How does a binder grip a surface that mixes aromatic and aliphatic side chains with histidines, charges and the bare backbone of glycines? Burying nonpolar groups generally pays, but polar groups that lose their water need new partners. This is the problem our site on a thiol:disulfide interchange protein poses for a 126-residue nanobody.

Target sequence: MLKSAIKRFSQLLVLMMVSTLALAAESYQEGTHYIRLSKPVPVSVPGKIEVAELFWYGCPHCFEFEPYVESWSKNLPDDVNFERVPATFSKLWQTHAGAFYAAAALGIGDKLHGDFFNRIHRNNEKLADVDSLAKFFANYGVTEDEAKKALKSFGVKSRVQQAGARIRGYQALGVPGLVINGKYRIDTGMAGSWTNMLKIAEYLVEQERNAVK

Starting nanobody: QVQLVESGGGLVQPGGSLRLSCAASGFSFSGGFVYNVGWFRQAPGQGLEAVAAIDIFGDKTYYADSVKGRFTISRDNSKNTLYLQMNSLRAEDTAVYYCAAKMYDFDDSGGSFIYWGQGTLVTVSS

Nothing here is measured: all structures and outcomes come from computational prediction. Numbering runs sequentially along each chain and follows no antibody scheme. Substitutions are always in the binder, and each variant is built on and compared with the template, the best design so far.

## Variant 1

What is the verdict on Y35F, F106M and S109P together?

Result: Beneficial, by prediction. The starting design has no reliable placement, but this one settles onto the target. In the binder's CDR1 loop, F35 rests against target P60 and H61. In CDR3, M106 meets target F89 and W93, while P109 nestles among target W56, L92, H96, I120 and K126. Nonpolar packing plausibly helps, though this variant cannot apportion the credit. It becomes the template.

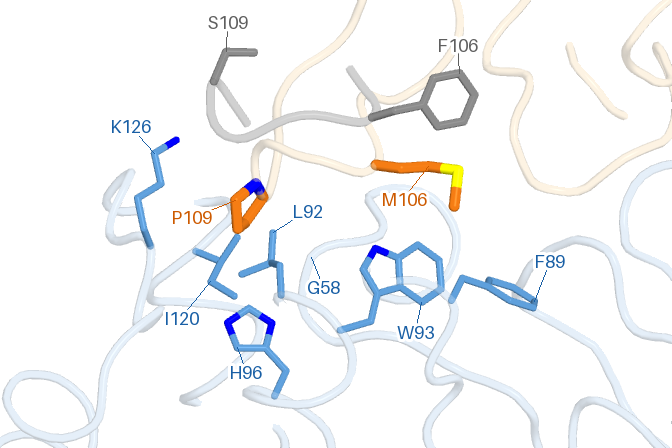
S109P and F106M near target F89, L92, W93 and I120, with the old binder laid onto the new pose, old side chains gray, new ones orange and target residues blue. Dashes in these pictures mark polar contacts in a single prediction; the description keeps to bonds found in a majority of the models.

## Variant 2

G32Y, D105L and D107E would impair recognition of the target. True?

Result: True, predicted recognition suffers. Y32 gains packing on target L173 through V175 and a hydrogen bond to D187, and E107 bonds to target S90. However, binder F33 leaves target L173 and G174, and binder S30 loses its backbone bond to target G189. The tyrosine may displace its own neighbors.

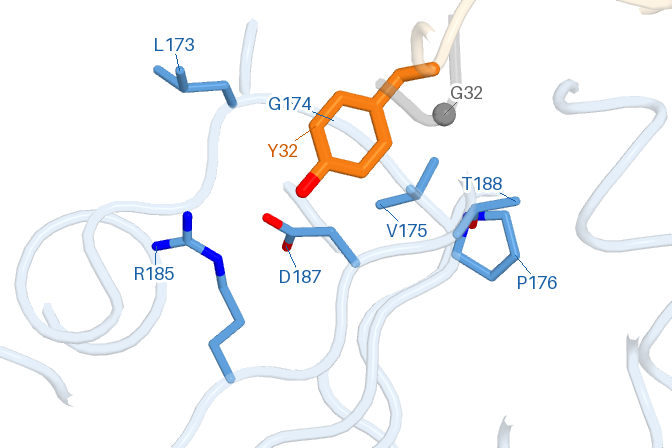
G32Y beside target L173, G174, V175 and D187.

## Variant 3

Would the I56L variant bind more weakly than the template, or more strongly?

Result: Probably neither; the predictions are roughly equal. This CDR2 residue keeps target H61 and T188 and trades G189 for W194, apparently an even exchange between similar side chains. The template keeps isoleucine.

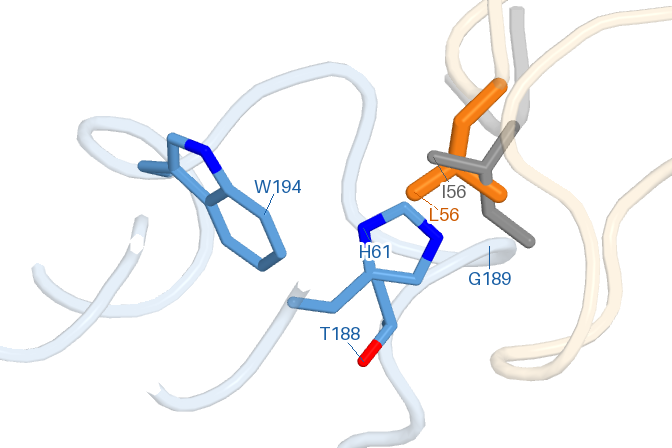
I56L with target H61, T188, G189 and W194.

## Variant 4

Will the target be bound less tightly after S30T, V34Q and F35S?

Result: No, about equally tightly, as modelled. T30 preserves the backbone bond to target G189, while Q34 and S35 only graze target H61. The packing of binder F35 therefore seems dispensable. The template stays.

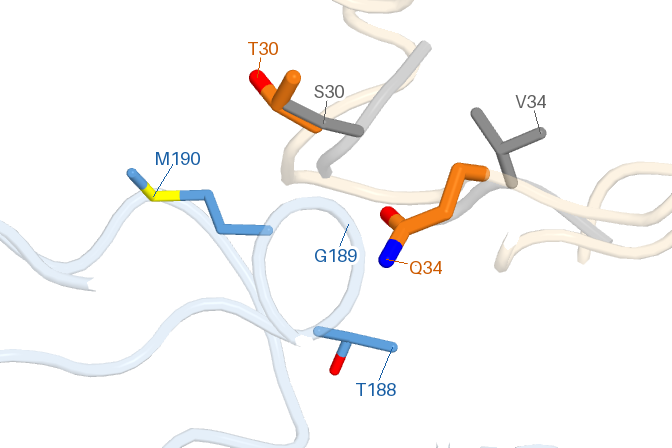
S30T and V34Q, shown with target T188, G189 and M190.

## Variant 5

True or false: G32E with F57H strengthens binding?

Result: False; predicted binding gets far weaker, and no dependable pose remains. In the template, the G32 backbone bonds to target H61, and F57 lies against target T188, G192, S193 and W194. Glutamate may crowd the first spot, or the more polar histidine may suit the second poorly.

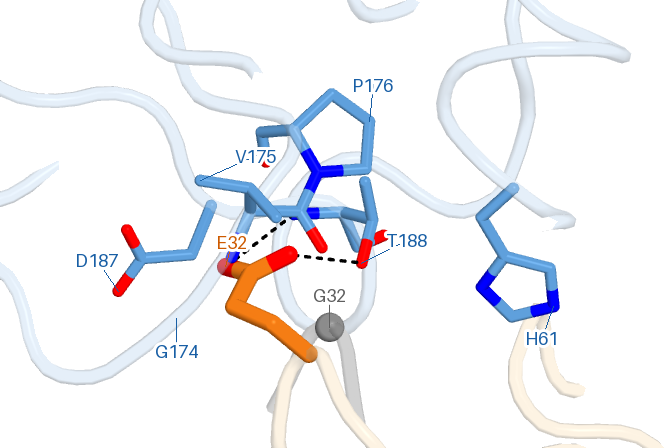
G32E with target H61, G174, V175 and D187.

## Variant 6

What is the verdict on F35K with I56G?

Result: Strongly detrimental, by prediction, leaving the binder's position uncertain. Glycine removes the side chain that packs against target H61, T188 and G189, while lysine brings positive charge near target P60 and H61. Either could be responsible.

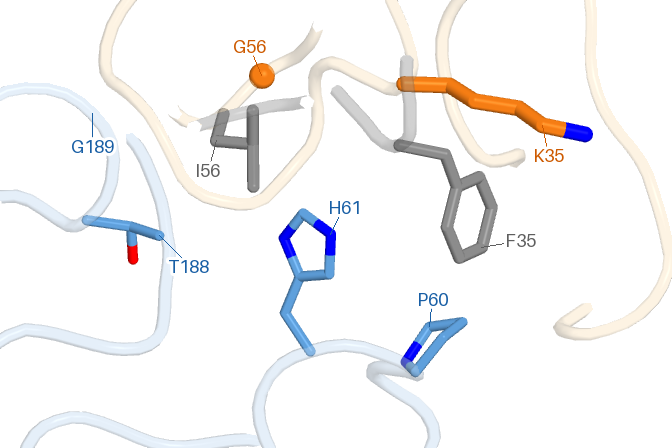
I56G and F35K near target P60, H61, T188 and G189.

## Variant 7

P109K would impair recognition of the target. True?

Result: True, computed recognition is impaired, and the binder no longer docks convincingly. Here a single substitution is responsible. Proline's compact ring probably fits the patch around target L92 and I120 and steadies the loop, whereas lysine is long, flexible and liable to repel target K126.

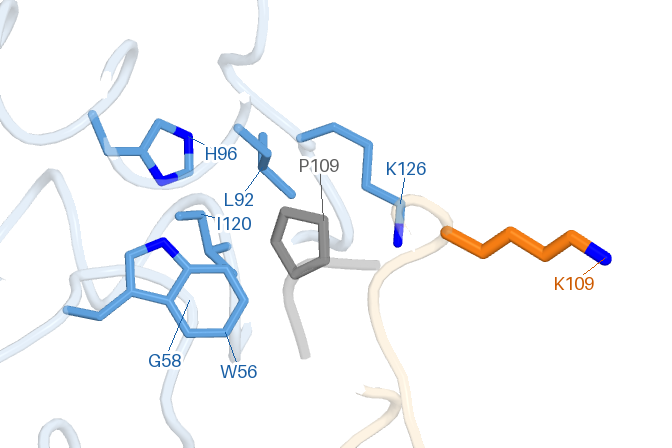
P109K, laid onto the earlier design's pose, among target L92, H96, I120 and K126.

## Variant 8

Would D107G make binding weaker or stronger?

Result: Probably neither; predicted binding is about level. Aspartate and glycine both merely brush target L92, so there seems little to lose. The substitution is not kept.

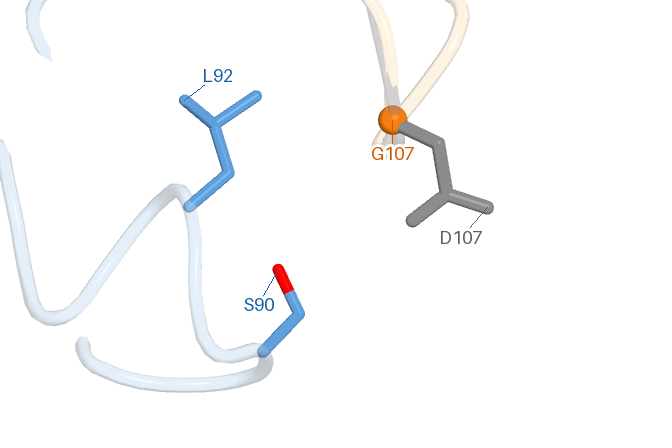
D107G beside target S90 and L92.

## Variant 9

Will the target be held less tightly after D59H and M106D?

Result: Yes, less tightly in the prediction, with no clear binding mode. In the template, D59 hardly reaches target G192, but M106 leans on the rings of target F89 and W93. The likelier culprit is aspartate at 106, since burying a charge against aromatic rings is costly.

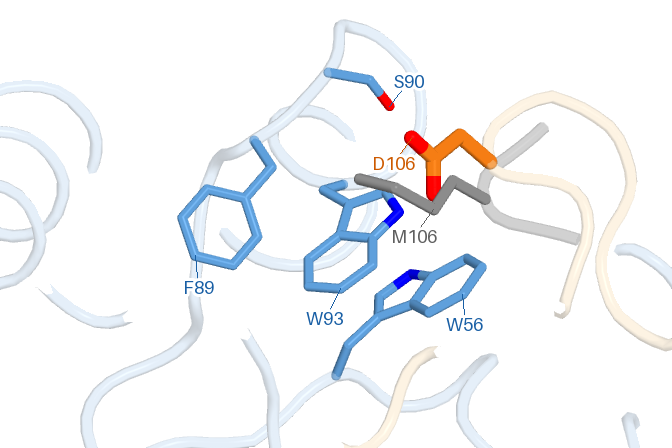
M106D with target W56, F89, S90 and W93.

## Variant 10

True or false: G32A, F33T and I56L together strengthen binding?

Result: False; modelled binding is essentially unchanged. T33 gives up target L173 and G174, and binder S30 loses its backbone bond, while A32 picks up target G174. The contacts do not readily explain why these losses cost so little. The template stands.

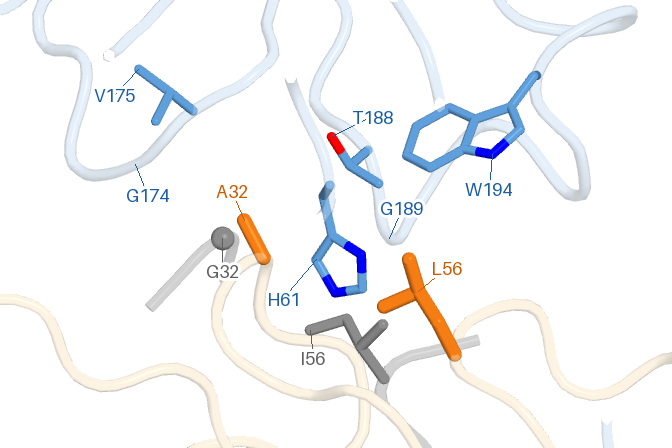
I56L and G32A with target H61, G174 and T188.

## Variant 11

What is the verdict on F35Y?

Result: Neutral, by prediction. Either ring sits against target P60 and H61, and the template keeps F35. Because this restores the starting residue, it traces the gain in variant 1 to F106M, S109P or both.

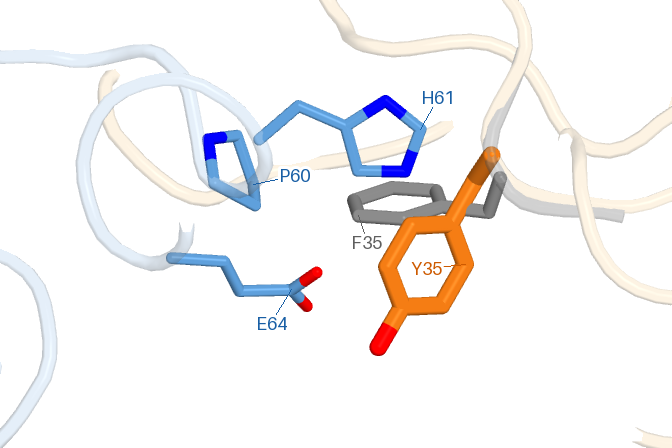
F35Y near target P60, H61 and E64.

## Variant 12

S30N, Y104F and P109E would impair recognition. True?

Result: True, recognition is expected to suffer, and the pose becomes unreliable. The template's Y104 lies against target W56, C59 and P60, and phenylalanine removes its hydroxyl. Losing P109 is a natural suspect after variant 7, but neither that hydroxyl nor the change at binder S30 can be excluded.

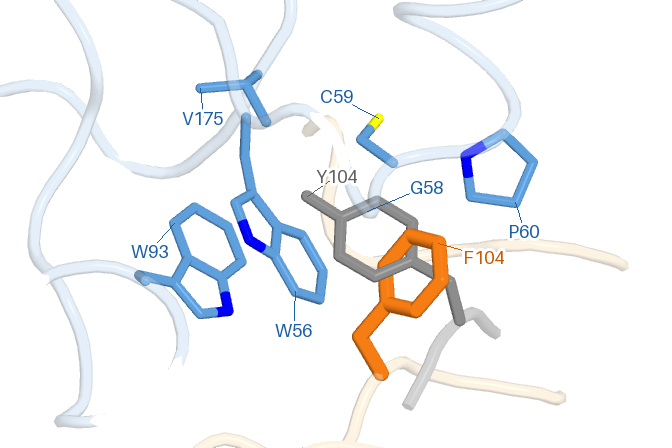
Y104F among target W56, C59, P60 and V175.

## Variant 13

Would the variant with D105E and G110D bind more weakly or more strongly?

Result: More weakly, most likely; the prediction yields no settled pose. The template's D105 only skims target W56, whereas G110 bonds backbone to backbone with target G58. A side chain at 110 may obstruct that close approach.

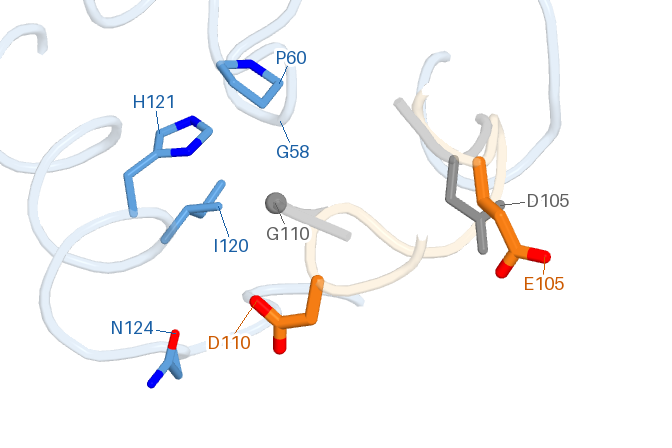
G110D and D105E with target G58, P60, I120 and H121.

## Variant 14

Will the target be bound less tightly after F35K and P109S?

Result: Yes, less tightly, as computed, and without a trustworthy placement. Serine probably cannot replace proline's packing around target L92 and I120. Lysine at binder position 35, shared with variant 6, may also contribute.

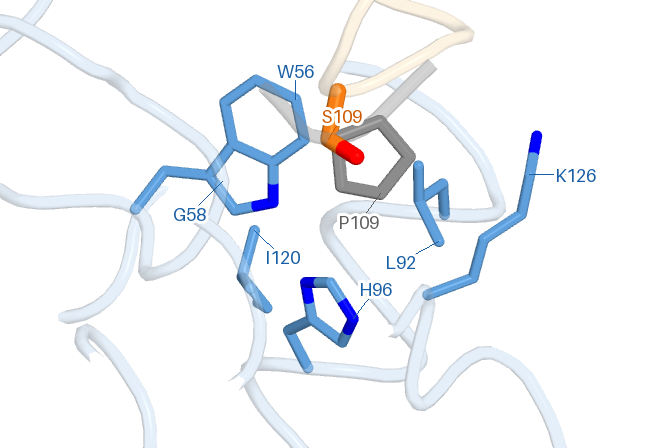
P109S among target W56, L92, H96, I120 and K126.

## Variant 15

True or false: G32Y, F57H and D108E strengthen binding?

Result: False; predicted binding weakens, and the binder cannot be placed with confidence. The template's D108 forms a salt bridge with target K126, and glutamate retains the necessary charge. Suspicion falls more on G32Y and F57H, each part of an earlier setback, though neither is tested alone.

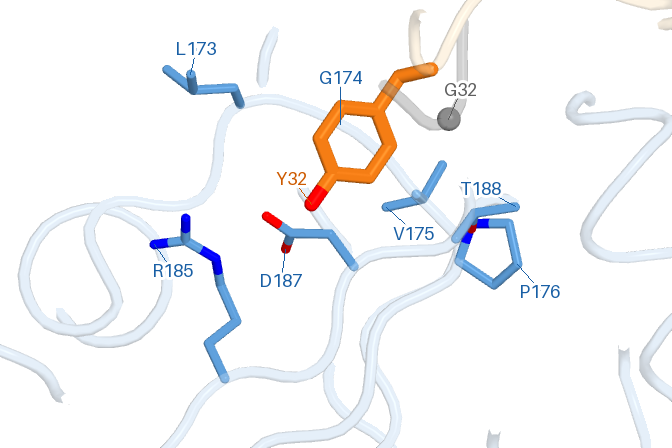
G32Y near target L173, V175, P176 and D187.

## Variant 16

What is the verdict on F57M with D108E?

Result: Beneficial, by prediction, and both enter the template. M57 covers the same target residues as phenylalanine, and E108 keeps the salt bridge to target K126. Binder framework residue R75 gains a hydrogen bond to the backbone of target G189, while some contacts lapse, including binder V34's bond to target H61. Flexible methionine may let the binder settle differently, but the longer glutamate could matter too.

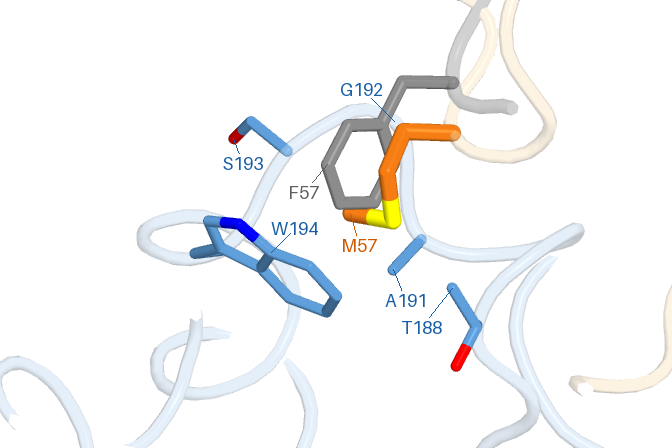
F57M against target T188, A191, G192, S193 and W194.

## Variant 17

F35E would impair recognition of the target. True?

Result: Not true; predicted recognition improves, and E35 is kept. It still touches target P60 but no longer packs against H61, which now hydrogen bonds with binder D55. Binder M57 also reaches target A191. Serine, in variant 4, also removes the ring but brings no net gain, so glutamate's charge or shape may matter here.

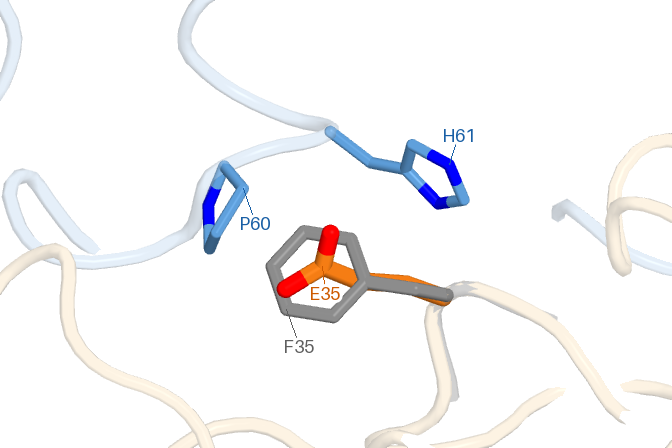
F35E beside target P60 and H61, with the old binder laid onto the new pose.

## What the target asks of a binder

The best design is variant 17, which differs from the start by Y35E, F57M, F106M, D108E and S109P. It is predicted to bind far better than the start, with moderate confidence in the modelled interface.

Final sequence: QVQLVESGGGLVQPGGSLRLSCAASGFSFSGGFVENVGWFRQAPGQGLEAVAAIDIMGDKTYYADSVKGRFTISRDNSKNTLYLQMNSLRAEDTAVYYCAAKMYDMDEPGGSFIYWGQGTLVTVSS

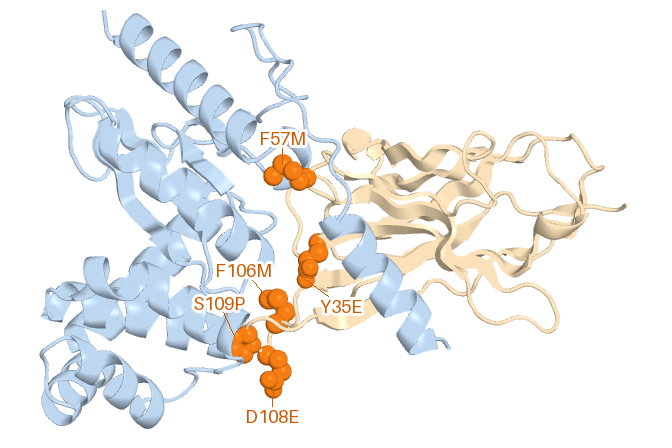
The whole final complex, with the target pale blue, the binder pale orange and side chains that differ from the start as orange spheres.

In the binder's CDR3, the predictions favor nonpolar packing: methionine at 106 against target F89 and W93, and proline at 109 against target L92, H96, I120 and K126. Around them, an acidic residue at 108 pairs with target K126, G110 bonds to the backbone of target G58, and Y104 hydrogen bonds to target H61 and the V175 backbone.

Elsewhere, they favor a nonpolar side chain such as methionine at 57, lying along target T188 and A191 through W194, and acidic E35 and D55 near target P60 and H61. Binder position 107 can do without its side chain, and 56 accepts leucine or isoleucine.

The clearest thing to avoid is lysine at 109. On the less certain evidence of combined substitutions, the predictions also disfavor glutamate or serine there, aspartate at 106 or 110, large residues at 32, lysine at 35, glycine at 56 and histidine at 57.